Interviewer: The target is a bacterial protein containing a DUF6881 domain.

Its sequence is: MNYILVEWIHDLPDEPSLLLSELDQQQNEVRKIEVFPNGKVGYASSGFEVGGTRLSIEPIPDLNEIASDPQFKPRYISKEEFEKFWNENVIR

The starting design, a minibinder of 68 residues, is: GYYSLLYLLKKIIKTASFLVDQGIADFDSLYEYFKKEFGGDEEDEKRIKIAVKIALERIEKKRKAKKQ

In silico complex, binder last:
Amino acid sequence: MNYILVEWIHDLPDEPSLLLSELDQQQNEVRKIEVFPNGKVGYASSGFEVGGTRLSIEPIPDLNEIASDPQFKPRYISKEEFEKFWNENVIR
Amino acid sequence: GYYSLLYLLKKIIKTASFLVDQGIADFDSLYEYFKKEFGGDEEDEKRIKIAVKIALERIEKKRKAKKQ
Repeated sequence: MNYILVEWIHDLPDEPSLLLSELDQQQNEVRKIEVFPNGKVGYASSGFEVGGTRLSIEPIPDLNEIASDPQFKPRYISKEEFEKFWNENVIR
Repeated sequence: GYYSLLYLLKKIIKTASFLVDQGIADFDSLYEYFKKEFGGDEEDEKRIKIAVKIALERIEKKRKAKKQ
């Protein structure tokens, strides 16, 4: 599994500003967290969807492709960092 | 939504540049093209609109920079 965090720089109040994904070897989303400008959080896994967030049916582009547009700032994160976000938002 | 915003944006920016070069440069025509191509739900349609707006802004910015 790879774990990524993407900052999305925009002025849209109803779209996420922070996207976290747990990805398999084919770049398919296994778990997803979306953080919105107002602080609300959506999240999804194979078994549930909350806050309007759903797993993509198509693979996520490589980080280099994401970063080619300067409004996106992607980076790899650790499993521990992802789990911290997940546990803070899913269980709360 | 069937598609991630990141996937949609990548595909739309690439194809929209080609369509604009062919003279299909207005928002409504591009949106209808991609809505038909992806066919997703209401959330996908909303994100397709966003992706088309971003694509047009990027194409216009690039075109203006080339004129300088």

What is the site like?

Designer: It spans strands, loops and part of a helix, mixing hydrophobic target residues such as W8, I57 and F72 with charged ones such as E15, E34, R54 and D69. Every structure and outcome here is a model's prediction, with nothing measured. Each step alters the incumbent, the best design so far, beginning with one that the model cannot place reliably on the target.

Interviewer: What does Y7L+L9K do?

Designer: It ranks worse, so the starting design stays. In the binder's first helix, an aromatic ring becomes aliphatic and a leucine gives way to a positive charge. Neither design has a dependable pose, so contacts cannot explain the difference.

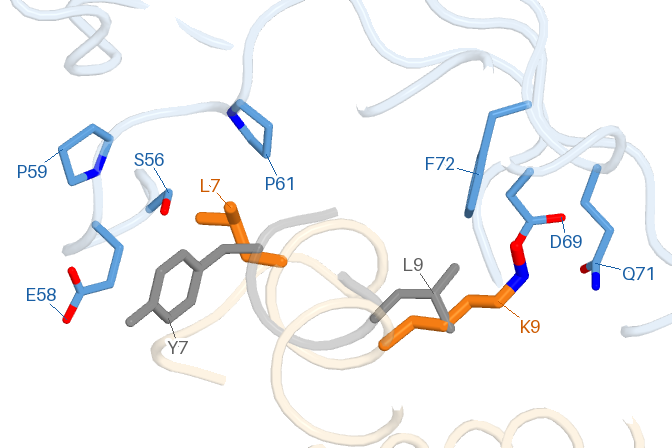
Y7L+L9K near target E58, P61 and F72, with old side chains gray, new ones orange and target residues blue. Throughout, dashed lines are the polar contacts of just the one model drawn; some don't hold up in repeat predictions, and the text doesn't count them.

Interviewer: And Y2N+L5I?

Designer: That design is far more likely to bind, by the model, and becomes the incumbent. A defined pose appears. N2, in the binder's opening loop, hydrogen-bonds to target R54 and rests against target I57, with a backbone-to-backbone hydrogen bond there too. Binder I5, in the first helix, lies against target W8. Hydrogen bonds may set the alignment while isoleucine covers the aromatic surface, but neither substitution can be credited alone.

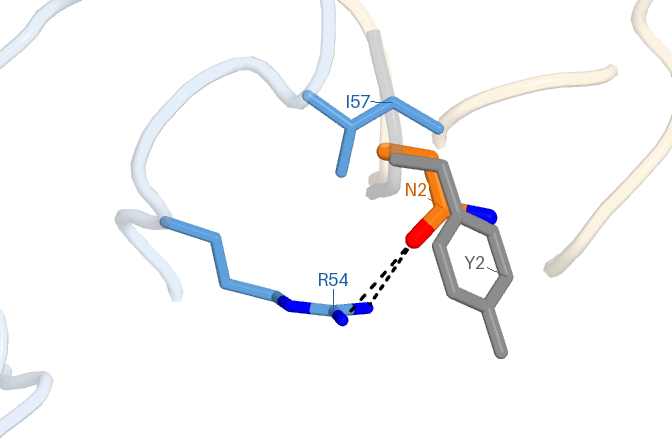
Y2N with target R54 and I57.

Interviewer: How does Y7S+L9M fare?

Designer: Computed binding goes up, and both are kept. Binder Y7 lay against target E58, which serine only grazes. At binder position 9, methionine retains leucine's contact with target F72 but leaves target D69. Elsewhere, binder I5 reaches target F72 and binder K11 forms a salt bridge with target E58. These gains may outweigh the losses, which include binder S4's backbone hydrogen bond to target S56.

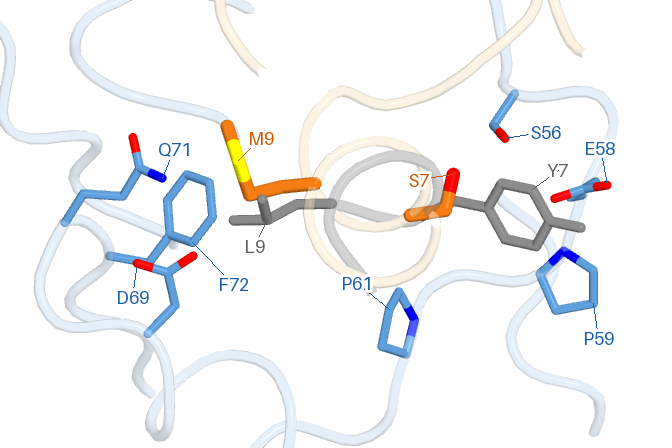
Y7S+L9M with target E58, D69 and F72.

Interviewer: What about I5V+R58F?

Designer: Predicted binding is sharply reduced, and the pair is dropped. The shorter valine still meets target W8 but no longer reaches F72. In the binder's third helix, R58 trades its salt bridge with target D69 for a phenyl ring against target S68. Lost packing, lost charge pairing or both could be responsible.

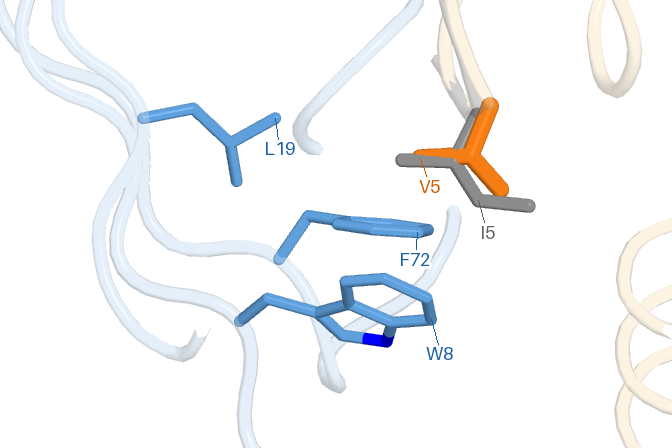
I5V with target W8, L19 and F72.

Interviewer: What happens with K11N+R47F?

Designer: It ranks far worse, so the incumbent stands. Binder N11 cannot replace lysine's salt bridge to target E58. Binder R47, in the third helix, paired with target E15 and E34, whereas phenylalanine merely leans on E15. The bridge from binder R58 to target D69 also goes. Removing positive charges that face an acidic surface is a plausible cause.

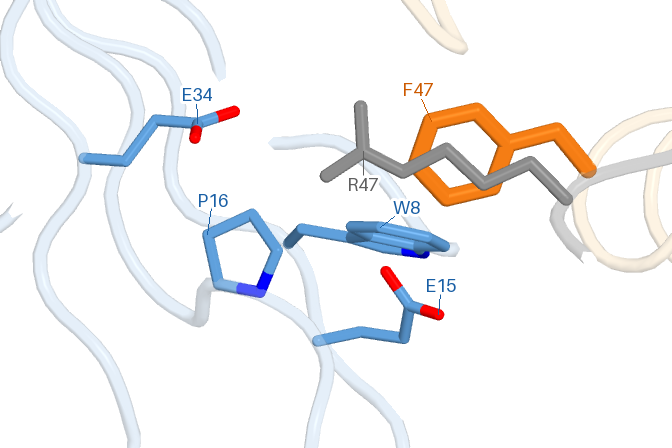
R47F with target W8, E15, P16 and E34.

Interviewer: And the step with A25D+D41E?

Designer: Computed binding goes down, and neither is kept. Both sit in binder loops. Position 25 has no lasting target contact either way, and either acid at 41 pairs with target R54. Binder M9 loses target F72 while other contacts form, leaving no clear explanation.

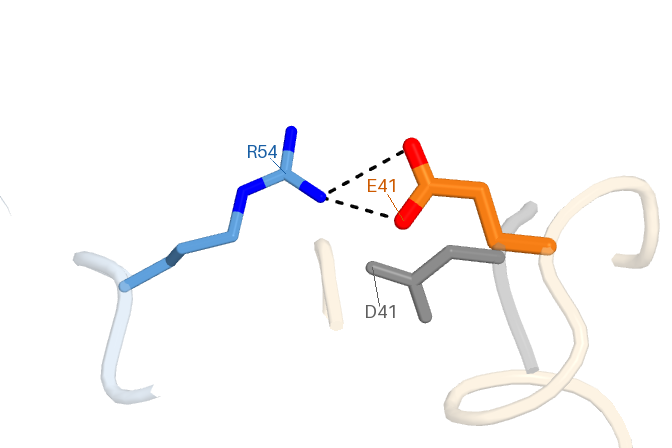
D41E with target R54.

Interviewer: What does S4E do on its own?

Designer: The design is far less likely to bind, by the model, so serine stays. In the binder's opening loop, S4 sits lightly against target K32, S56 and I60. With glutamate the binder adopts a different pose, and the new residue only brushes target E58. The original position probably cannot accommodate a longer, charged side chain.

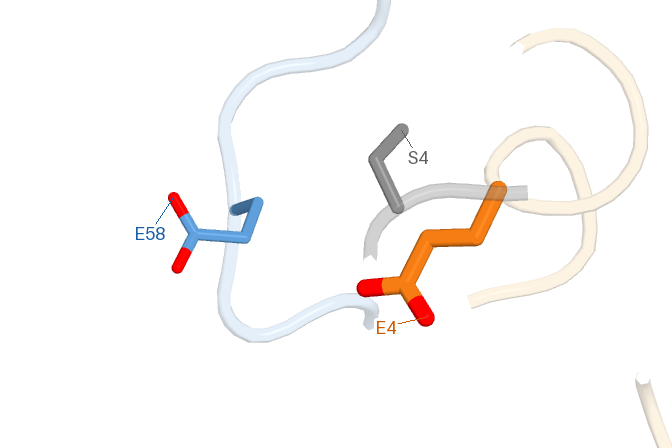
S4E with target E58, the old binder laid onto the new pose.

Interviewer: And S4Q+K11R?

Designer: It ranks far worse and is discarded. No reliable pose remains to compare with binder S4's light contacts or binder K11's bridge to target E58. Glutamine is neutral but about as long as glutamate, which suggests size matters at position 4, although K11R may contribute.

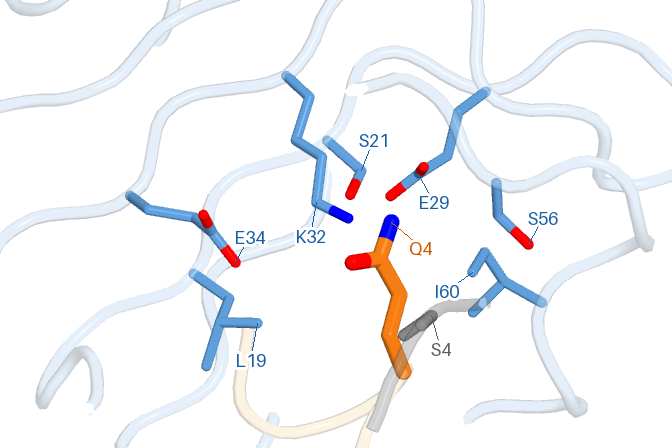
S4Q near target K32, S56 and I60, the variant laid onto the earlier design's pose.

Interviewer: How about I50R+I54T, in the third helix?

Designer: Predicted binding is reduced, and both isoleucines stay. Binder I50 nestles against target L12 and E15; arginine keeps the L12 contact and forms salt bridges with target D14 and E15. Threonine at binder position 54 loses a faint touch on target Q71. The contacts don't readily explain the decline, though exposed salt bridges often add little because water competes for the charges.

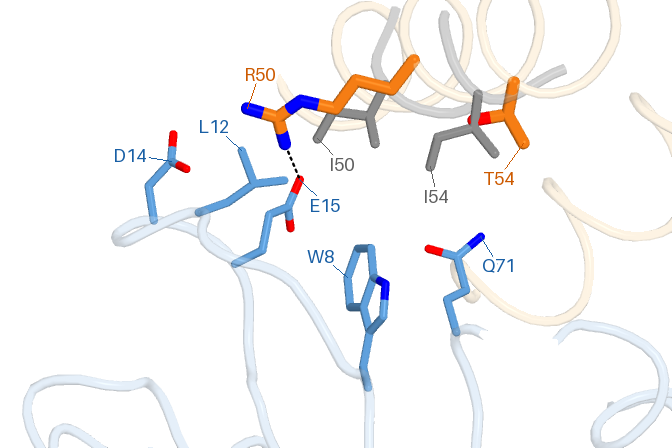
I50R+I54T with target L12, D14, E15 and Q71.

Interviewer: What comes of S7Y+K46R?

Designer: It ranks better and becomes the incumbent. The restored tyrosine lies against target E58, and binder K11 loses its bridge there. In the binder's third helix, K46 only skimmed target D14 and E15, but arginine forms a salt bridge with E15, perhaps helped by its broader charged group. Binder S4 also regains its backbone hydrogen bond to target S56. Either substitution could carry the gain.

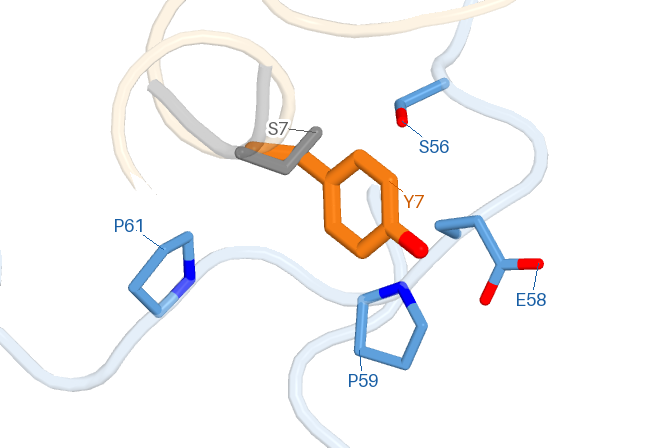
S7Y with target S56, E58, P59 and P61.

Interviewer: And M9L+R47H?

Designer: This variant is less likely to bind, by the model, and is set aside. Binder M9 touches target Q71 and F72, while leucine meets only F72. Histidine, shorter and mostly uncharged, offers a hydrogen bond to target E15 in place of arginine's bridges to target E15 and E34. That again suggests a need for positive charge at binder position 47, without isolating it.

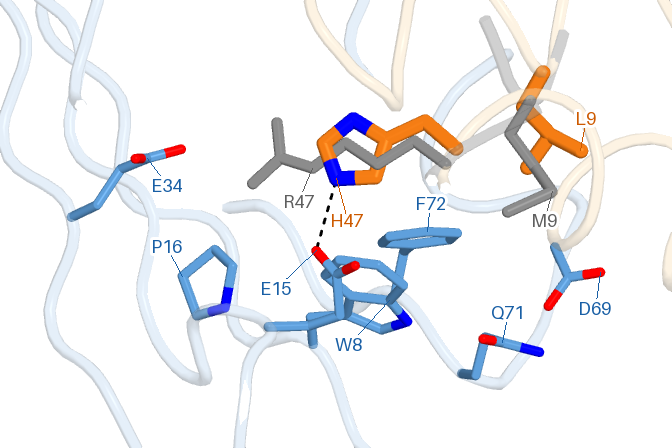
M9L+R47H with target E15, E34, Q71 and F72.

Interviewer: What does G1Q do at the binder's tip?

Designer: Computed binding goes down, so glycine remains. It lightly touches target G52, R54 and L55. Glutamine instead settles against target I57, while binder N2 shifts its packing from there to target R54. The added side chain may displace its neighbour from a useful position.

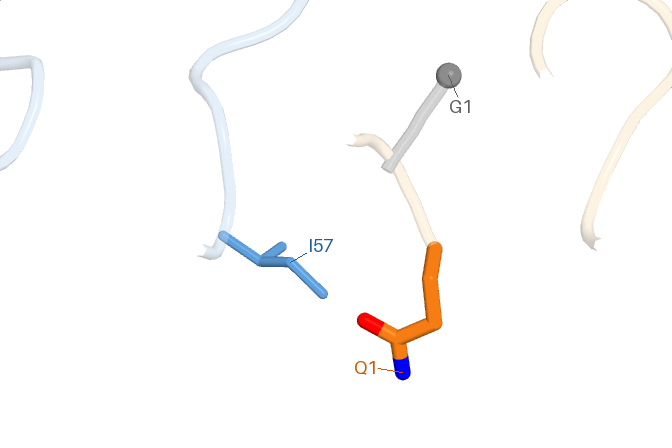
G1Q with target I57, the old binder laid onto the new pose.

Interviewer: How does K10F+I54N compare?

Designer: Predicted binding is essentially unchanged, and the incumbent stays. Binder K10, in the first helix, lies along target P61 and forms a salt bridge with target E65. Phenylalanine gives up that bridge but extends the packing to target I66, D69 and F72, while binder K14 pairs with E65 instead. Binder N54 turns a glancing contact with target Q71 into a hydrogen bond. Gains and costs may cancel.

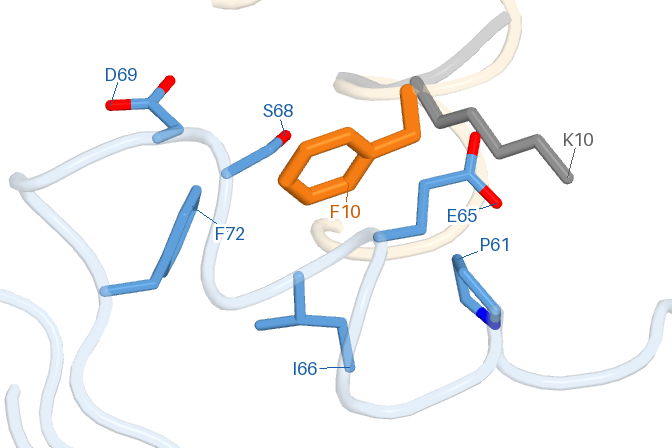
K10F with target P61, E65, I66, D69 and F72.

Interviewer: And Y7L+D41E?

Designer: It ranks about the same and is not adopted. Leucine covers target E58 as tyrosine does and also reaches target P61. Glutamate preserves the bridge to target R54 and adds some packing against it. Each seems able to do its predecessor's job.

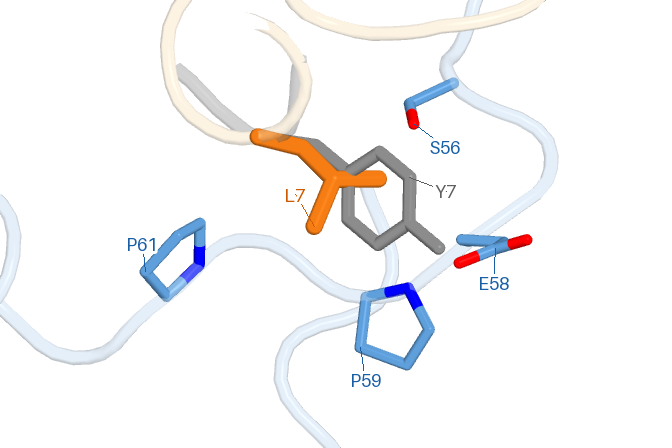
Y7L with target S56, E58, P59 and P61.

Interviewer: What about I5V+Y7L?

Designer: Computed binding holds roughly level, so the incumbent remains. Valine meets target W8 as isoleucine does, leucine again adds target P61 to the E58 contact, and binder M9 now reaches W8 too. Since valine is tolerated here, R58F becomes the likelier cause of the large drop with I5V+R58F, though the surrounding sequence differs.

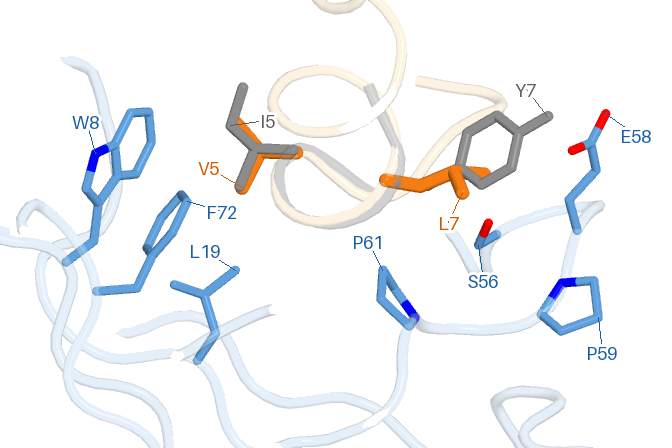
I5V+Y7L with target W8, E58, P61 and F72.

Interviewer: What does S17P do?

Designer: Predicted binding is improved, and the substitution is kept. Neither serine nor proline makes a stable target contact from this position in the binder's first helix, so contacts don't explain it. Proline restricts the backbone and often bends a helix, so an effect on the binder's shape is possible.

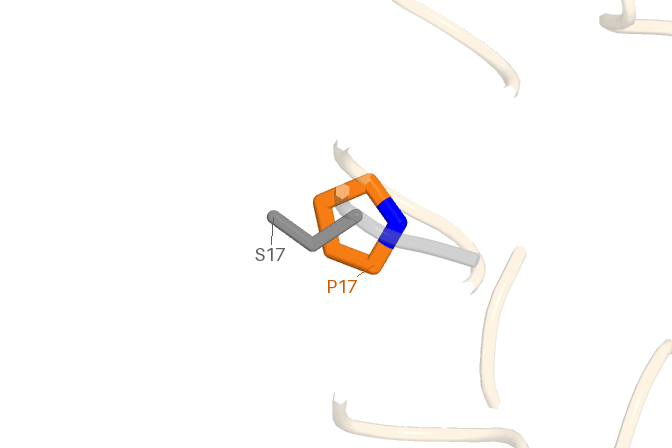
S17P, with no target residue close enough to be drawn.

Interviewer: Which design is best overall?

Designer: The one carrying Y2N+L5I+L9M+S17P+K46R, with position 7 back at tyrosine. It ranks far better than the start, and its interface is predicted with confidence.

Its sequence is: GNYSILYLMKKIIKTAPFLVDQGIADFDSLYEYFKKEFGGDEEDERRIKIAVKIALERIEKKRKAKKQ

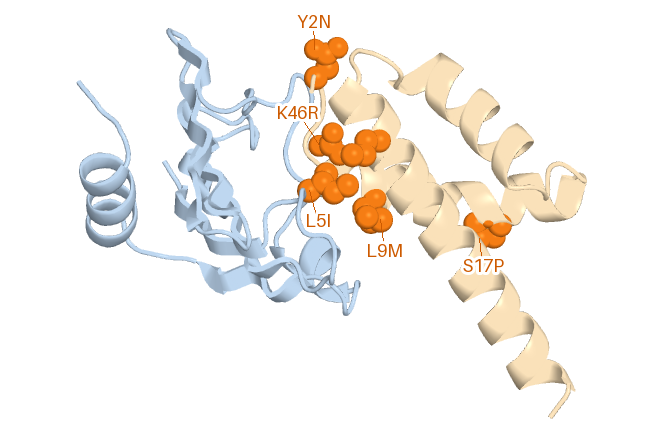
The whole final complex, target pale blue and binder pale orange, with side chains that differ from the start as orange spheres.

Interviewer: What does this target want from a binder?

Designer: The predictions favor an opening loop that fits closely along target R54 to E58, with glycine at binder position 1, a hydrogen-bonding asparagine at 2, tyrosine at 3 and a small serine at 4. In the first helix they favor hydrophobic packing: binder I5 on target W8, binder L6 on target V6, I66 and F72, and binder M9 on target Q71 and F72. Valine at binder position 5 and leucine at 7 can be tolerated, and proline is favored at 17, away from the interface.

They also favor complementary charges: binder D41 facing target R54, and binder arginines at 46, 47 and 58 facing target E15, E34 and D69, with a hydrophobic binder I50 against target L12. Much of that evidence comes from paired substitutions. The predictions argue against longer side chains at binder positions 1 and 4, against removing the charge at 47 or 58, and against assuming that extra contacts make a better design.